# Mutating an antibody Fv against AclJ

The target is AclJ from Actinomycetes: MSPMMYLPDEEDPDTIYVFASKAGAPTNPDWYYNLVTAGEAEIERGTEQYAVTVGEVTGEERDLLFAEQARRYPGFADYAEKTAGIRTIPVLALRRR

The starting Fv, numbered sequentially along each chain: VH: EVKLLESGPGLVAPSESLSITCTISGFSLARTHMSWIRQPPGKGLEWLGVILGDGDTDFNSLFKSRLSITRDNSKSQVFLEMDSLQTDDTAMYYCAKHFGTALIQYWGQGTSVTVSS VL: EIVMTQSPKFMSTSIGDRVNITCKATQNVGNYLTWYQQKPGQSPQALIFLATKRFTGVPARFTGSGSGTDFTLTINNVKSEDLADYFCLQENSYPYTFGSGTKLEIK

Predicted complex (target, then binder):
Amino acid sequence: MSPMMYLPDEEDPDTIYVFASKAGAPTNPDWYYNLVTAGEAEIERGTEQYAVTVGEVTGEERDLLFAEQARRYPGFADYAEKTAGIRTIPVLALRRR
Amino acid sequence: EVKLLESGPGLVAPSESLSITCTISGFSLARTHMSWIRQPPGKGLEWLGVILGDGDTDFNSLFKSRLSITRDNSKSQVFLEMDSLQTDDTAMYYCAKHFGTALIQYWGQGTSVTVSS
Amino acid sequence: EIVMTQSPKFMSTSIGDRVNITCKATQNVGNYLTWYQQKPGQSPQALIFLATKRFTGVPARFTGSGSGTDFTLTINNVKSEDLADYFCLQENSYPYTFGSGTKLEIK
């Protein structure tokens, strides 16, 4: 269980987004593949622990979410620059079951 | 589906005040940033100001003394008020929804306001 | 306040041509630059966000480039439906500011 930065959904309090940035490394972190393969996970958020379903966000929606994360945490803009032309940093939606 | 619809008076006499309502649907207005933009006939676009999700506002300095932006989350409405209108305030007025804290994502269809005696 | 200087003001072009429209910012805006198209009688429609990303449904012949202070919208293989005004917008900091616009006419 590793701590991760997340972005809450604007509308749904039961949805958060996580970013497979790996500090700008050229490959995705192992947890990305594990979550996508499992399609579900258990997460800890504040004092709660609960089950989530996993969905990958792509296209325009992915770009908007990543841009908001980079706005709030400018280090993510650096990660995007480091990975430009190498990989697109995945964004996963985690929705409370 | 996100929708924004502006409703205004159409015609306003010089020196009078303007009040425009933006009615939204398809998203929660709470915690959403909303901008107002205008376009005078045959001219470019002018950003007027924003109301943030927390209710704070920021305005274009050219209009700051005459503008007020407020919201009513229970009615899903955002309001633009402008005082002391002159003929050069004639424009199409738009409300717009932000995505998060920066990017403008959706625009309304606009409402035409003419300032004339 | 960040001033966005857009050029050209007017451009007349032929179908199939390549058109470049530029915006220059007086301060670094990173990649917070959006390009809009406004067809006659319509509200503005977004084409490109974050300087280079196309919105869903925007044809691939529209491309955006640049970062910081110098930005370009390129229209490759211009079509008759591209008759419009084009605007840039910086979204880096308030007050948000638009470029003055480019009117594109098709011969």

All structures and outcomes here are a model's predictions, with no binding measurements behind them.

## 1. VH F99→E, VH A102→D, VL T56→Y

In CDR-H3, VH F99 packs against target L64 and L65, and VH A102 against target R71. VL T56 hydrogen-bonds to target E60. How does replacing all three fare?

The mutant is computed to be strongly unfavorable, and the starting design remains the reference. No reliable pose emerges. Burying a carboxylate against leucines and adding negative charge near an acidic helix are both plausible causes.

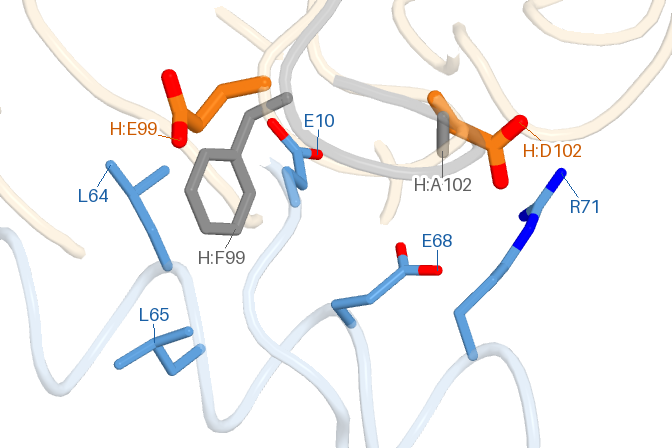
VH F99→E and A102→D, overlaid on the reference pose near target L64, L65 and R71, with old side chains gray, new ones orange and target residues blue. The close-ups each come from a single predicted structure, whose polar contacts are dashed; only those that persist from model to model count as bonds in the text.

## 2. VL L50→W, K53→R, T56→Y

These CDR-L2 residues meet the target helix at A67, D63 and E60, respectively. What do larger side chains do here?

Together they are computed to be unfavorable. Each keeps its partner, but VL Y56 trades a side-chain hydrogen bond for packing, and VL F55 slips off target E60. Those losses may outweigh VL Y32's new bonds to the target backbone.

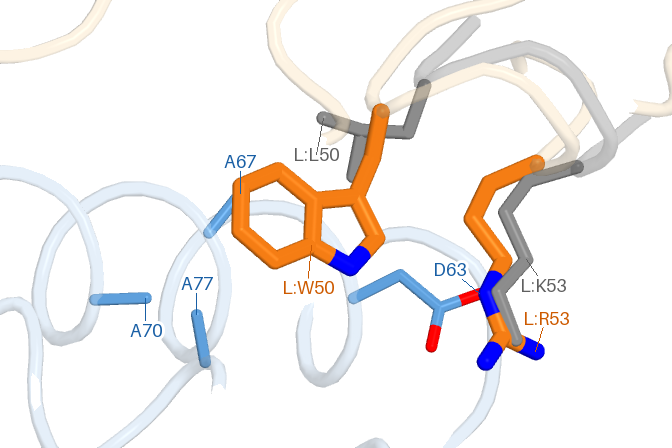
VL L50→W and K53→R beside target D63 and A67.

## 3. VH S28→N, G100→Y, A102→V

VH S28 and G100 hydrogen-bond through their backbones to target loop residues E11 and E10, while VH A102 touches target R71. What follows from enlarging them?

The change is computed to be favorable, making this mutant the reference. VH Y100 packs against target L7, E10, L65 and E68 and hydrogen-bonds to the backbone of P8 and E10. VH V102 rests on target A67 and E68, and VH N28 on E11. Bridging loop and helix probably helps, though the mutations are not tested separately.

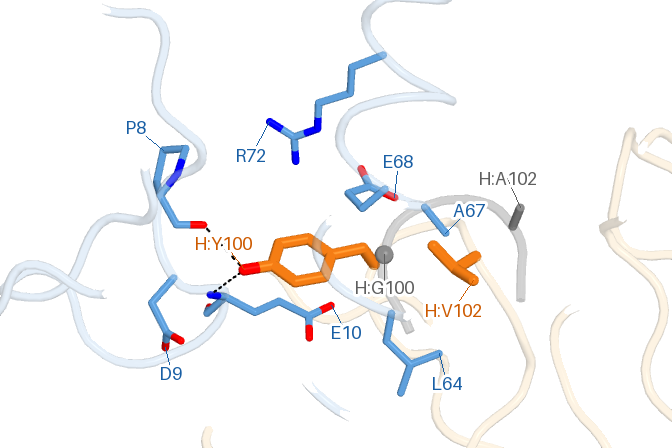
VH G100→Y and A102→V among target P8, E10, A67 and E68.

## 4. VH F99→W, L103→M

Both CDR-H3 residues lie against target L64, and VH F99 also covers L65. Do other hydrophobic side chains serve?

This pair is computed to be unfavorable. Both keep their contacts and VH W99 reaches target E61 too, although VH N28 leaves E11. The contacts offer no clear explanation.

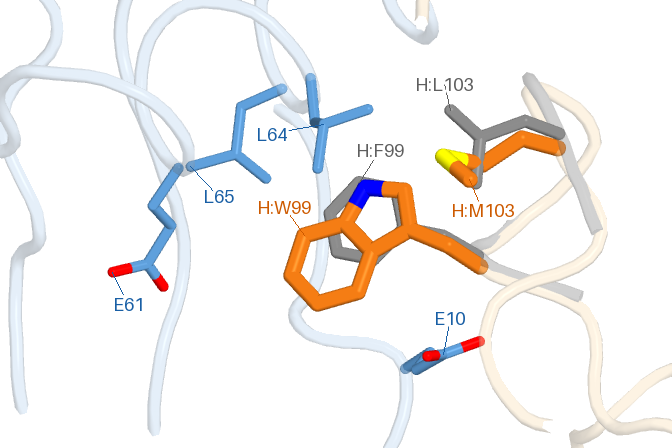
VH F99→W and L103→M near target E61, L64 and L65.

## 5. VH N28→F, F99→I

VH N28 packs on target E11, and VH F99 spans L64 and L65. What happens when one gains a ring and the other loses one?

The result is computed to be unfavorable. VH F28 only grazes target E11, and VH I99 keeps L64 alone, perhaps because isoleucine is too short to cover both leucines.

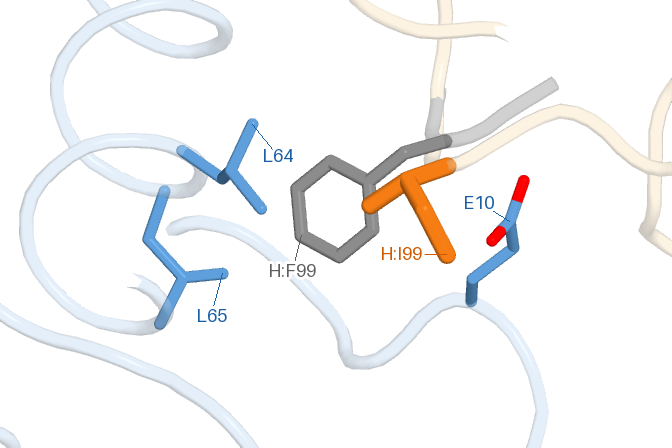
VH F99→I beside target L64 and L65.

## 6. VH N28→H, VL Y32→Q, VL K53→H

VH N28 touches target E11. VL Y32, in CDR-L1, packs on target R71 and bonds to the backbone of A67, while VL K53 forms a salt bridge with target D63. Can these polar replacements stand in?

They are computed to be strongly unfavorable. VH H28 hardly meets the target, VL Q32 has no stable contact, and VL H53 offers a hydrogen bond in place of the salt bridge. VH T101 also loses its bonds to target E68 and R71, suggesting a looser hold along the helix.

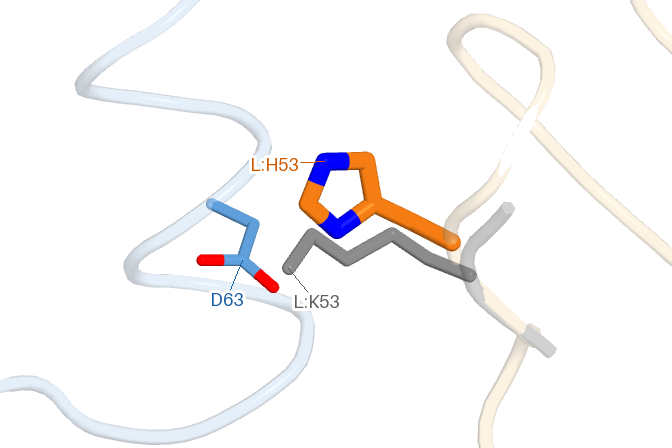
VL K53→H beside target D63.

## 7. VH L103→F

VH L103 packs against target L64. How does an aromatic ring compare?

This single mutation is computed to be strongly unfavorable. VH F103 still touches target L64, so the contacts do not explain it. The rigid ring may fit poorly at the base of CDR-H3.

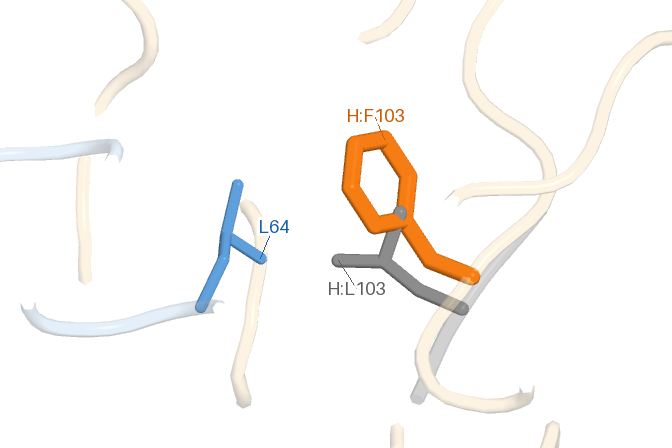
VH L103→F beside target L64.

## 8. VH F99→G, VH Y100→H, VL N92→R

VH F99 covers the target's leucine pair, VH Y100 links its loop and helix, and VL N92 brushes target R71. What is the combined effect?

It is computed to be strongly unfavorable, with no dependable pose. Stripping away a phenyl ring and shrinking the tyrosine probably sacrifices central packing, and the new arginine may repel target R71.

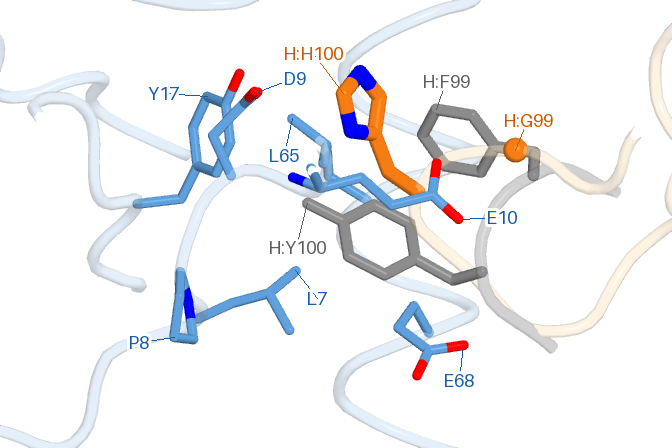
VH Y100→H and F99→G, overlaid on the reference pose near target L7, P8, E10, L65 and E68.

## 9. VH H33→N, F99→E, Y100→L

VH H33, in CDR-H1, skims target E10, while VH F99 and Y100 share target L65. How does this trio fare?

The mutant is computed to be strongly unfavorable, and its placement is uncertain. As in mutant 1, a charge replaces a ring that faced leucines, a likely liability that neither mutant isolates.

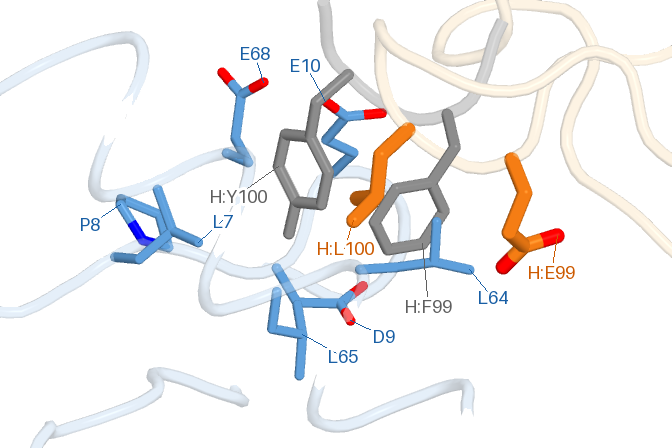
VH Y100→L and F99→E near target L7, E10, L64, L65 and E68.

## 10. VL F55→R

VL F55, in CDR-L2, makes only glancing contact with target E60. What does arginine do there?

Arginine is computed to be favorable and joins the reference. It packs against target E60 and forms a salt bridge, a charge match that likely explains the gain. VH T101 and V102 add packing on the helix, although VL K53 loses its salt bridge to target D63.

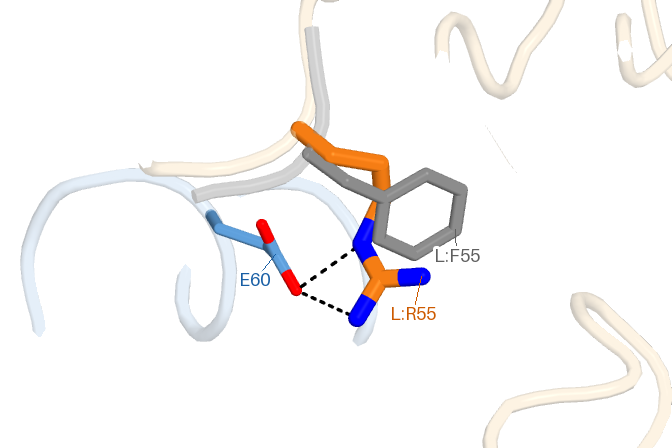
VL F55→R beside target E60.

## 11. VH T101→S

VH T101 bonds through its backbone to target E68 and R71, while its side chain bonds to E68. It also packs on R71. Does its methyl group matter?

Serine is computed to be about neutral, so the reference keeps threonine. Only the backbone bonds survive, suggesting that they matter more than the side chain.

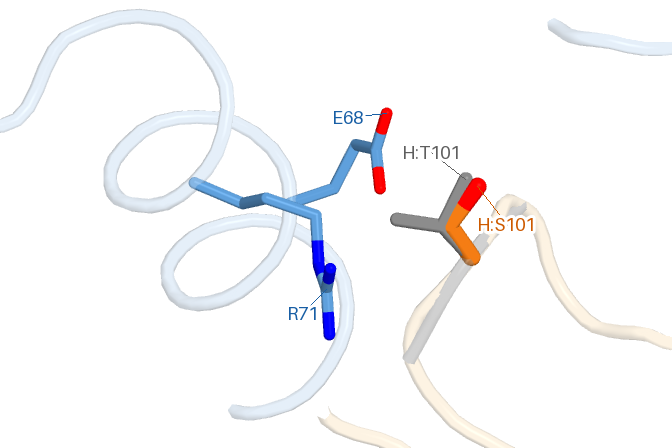
VH T101→S beside target E68 and R71.

## 12. VH Y100→L

VH Y100 packs on target L7, E10, L65 and E68 and hydrogen-bonds to the loop. Can leucine take its place?

On its own, leucine is computed to be unfavorable. It retains packing on target E10 and E68 but loses L7, L65 and the hydrogen bonds. Tyrosine's reach and hydroxyl both appear useful.

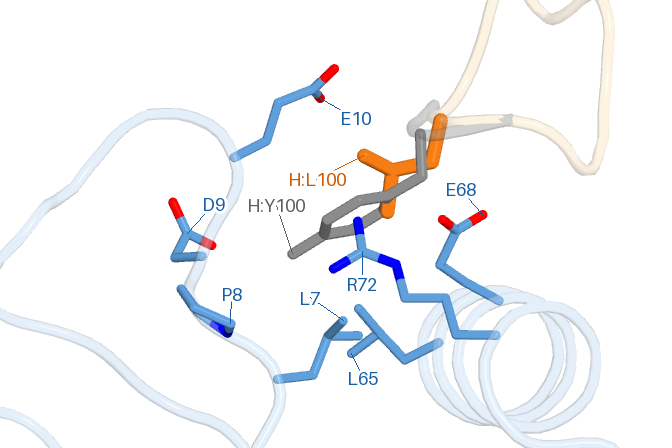
VH Y100→L among target L7, P8, E10, L65 and E68.

## 13. VH V102→Y

VH V102 sits against target L64, A67 and E68. What does a large ring do in that spot?

The swap is computed to be unfavorable. VH Y102 packs on target R71 instead, VH T101 loses its backbone bonds, and VH K97 switches its salt bridge from target E11 to E10. The ring probably cannot fit where valine does and displaces CDR-H3.

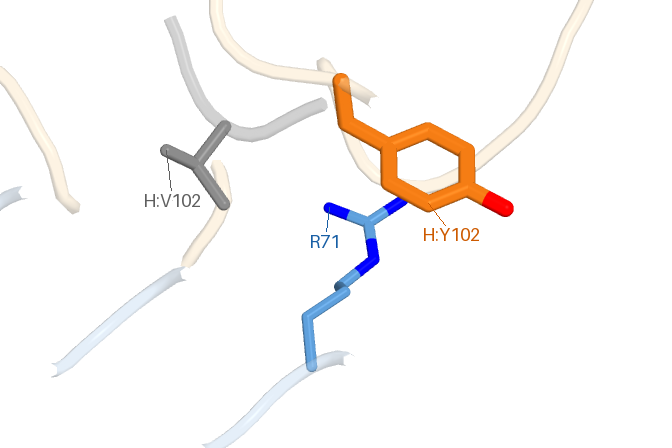
VH V102→Y near target R71, with the reference overlaid on the mutant's pose.

## 14. VH Y100→W, L103→N

VH Y100 spans the target's loop and helix, and VH L103 touches L64. How do a larger ring and a small amide perform?

The combination is computed to be strongly unfavorable. VH W100 misses target L7, P8 and L65, and VH T101 loses its bonds to E68. VH N103 still meets target L64, but a polar amide probably suits leucine poorly.

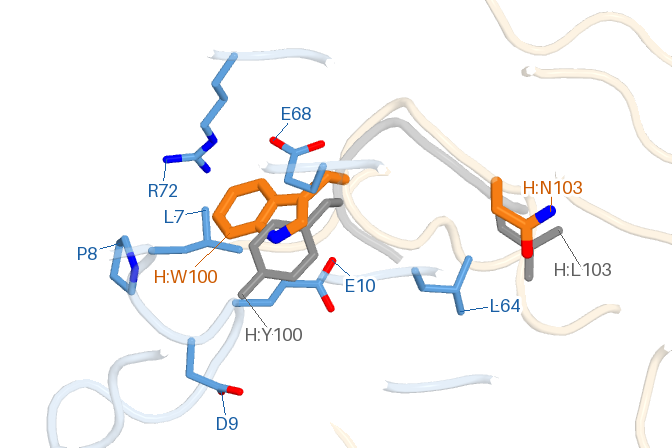
VH Y100→W and L103→N near target L7, E10, L64 and E68.

## 15. VH R31→Y, Y100→L

VH R31, in CDR-H1, lightly touches target E10, which VH Y100 also contacts. What if tyrosine appears at the first position and leucine at the second?

This mutant is computed to be unfavorable. VH Y31 remains peripheral, and VH L100 again packs only on target E10 and E68. The leucine could account for the result, as in mutant 12.

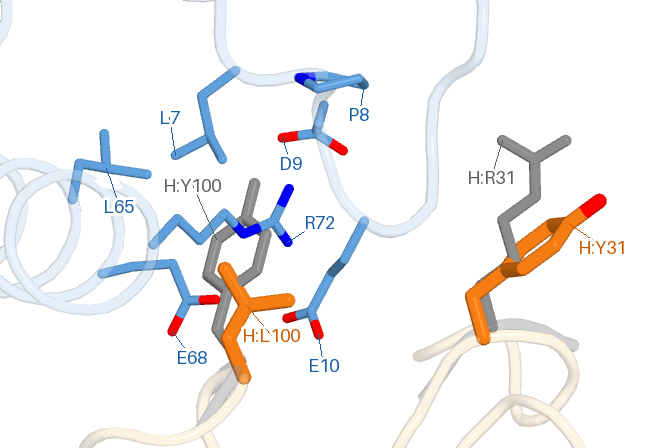
VH Y100→L and R31→Y near target L7, E10, L65 and E68.

## 16. VH F99→L, Y100→I

VH F99 covers target L64 and L65, while VH Y100 extends from the helix to L7 and E10. Can aliphatic side chains do these jobs?

The pair is computed to be strongly unfavorable. VH L99 keeps only target L64, and VH I100 packs on L64 and L65, abandoning the loop. VH N28 and T101 lose bonds too. Hydrophobicity alone seems insufficient without the rings' shape and reach.

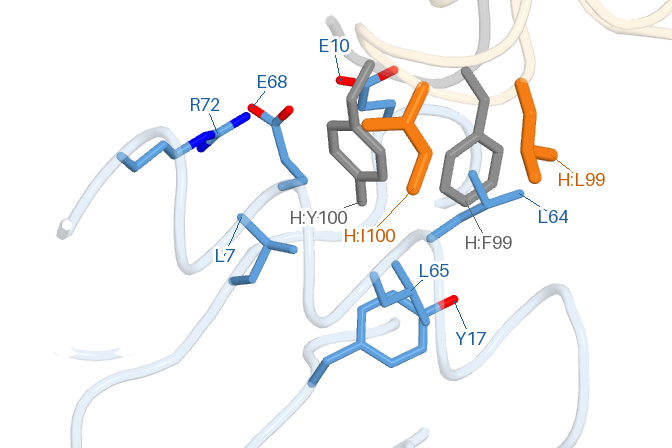
VH Y100→I and F99→L near target L7, E10, L64 and L65.

## 17. VH N28→L

VH N28, in CDR-H1, packs on target E11 and bonds to it through its backbone. What changes with leucine?

The mutation is computed to be essentially neutral and is not kept. VH L28 scarcely touches target E11, so this contact appears dispensable.

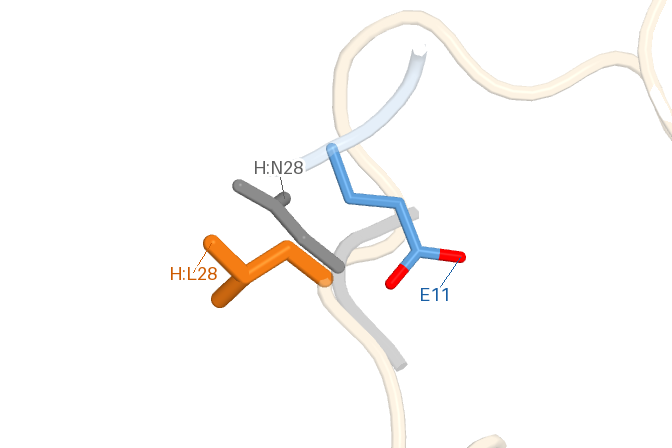
VH N28→L beside target E11.

## 18. VH T32→V, VL E91→V

VH T32, in CDR-H1, grazes target E10 and E11. VL E91, in CDR-L3, bonds through its backbone to target R71. How does valine fare at both?

The two are computed to be favorable together and enter the reference. VH V32 and A30 pack on target E11, and VH R31 gains a backbone bond to E10, though VH Y100 loses its bond to that residue's backbone. VL V91 keeps the bond to target R71. Closer loop packing or removal of a negative charge near an acidic target could be responsible.

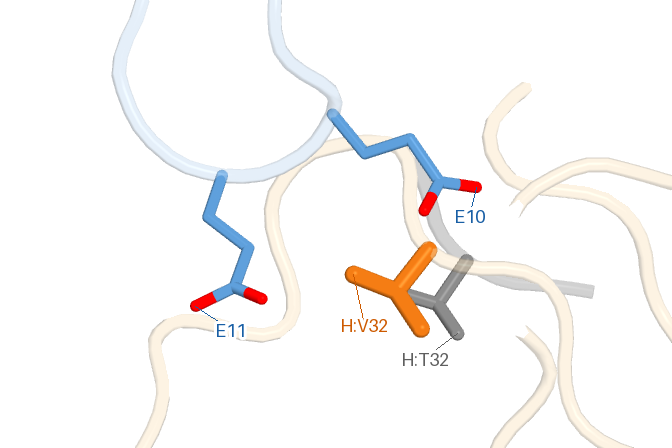
VH T32→V beside target E10 and E11.

## What the predictions favor against AclJ

The best design is mutant 18: VH: EVKLLESGPGLVAPSESLSITCTISGFNLARVHMSWIRQPPGKGLEWLGVILGDGDTDFNSLFKSRLSITRDNSKSQVFLEMDSLQTDDTAMYYCAKHFYTVLIQYWGQGTSVTVSS VL: EIVMTQSPKFMSTSIGDRVNITCKATQNVGNYLTWYQQKPGQSPQALIFLATKRRTGVPARFTGSGSGTDFTLTINNVKSEDLADYFCLQVNSYPYTFGSGTKLEIK

It carries VH S28→N, T32→V, G100→Y and A102→V, plus VL F55→R and E91→V. It is computed to be far more favorable than the start, with a confidently predicted interface.

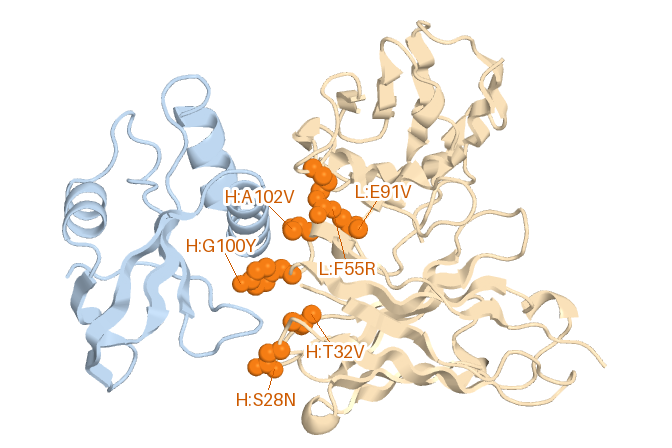
The final complex, with the target pale blue, the Fv pale orange and side chains that differ from the start as orange spheres.

The predictions favor a CDR-H3 that joins the target's L7–E11 loop to its E60–R72 helical stretch. That means tyrosine at VH 100 to reach both, phenylalanine at VH 99 over target L64 and L65, compact valine at VH 102 and leucine at VH 103. VH 101 seems to contribute chiefly backbone bonds and accepts threonine or serine.

Around this center, they favor positive side chains facing target acids, most clearly VL R55 at E60, with VL K53 at D63 and VH K97 at E11. Valines at VH 32 and VL 91 help as a pair, while VH 28 tolerates leucine.

They argue against rings at VH 102 or 103 and against leucine at VH 100. Mutants that replace VH F99, add acids to CDR-H3 or remove VL Y32 from target R71 also fare poorly, though always alongside other mutations.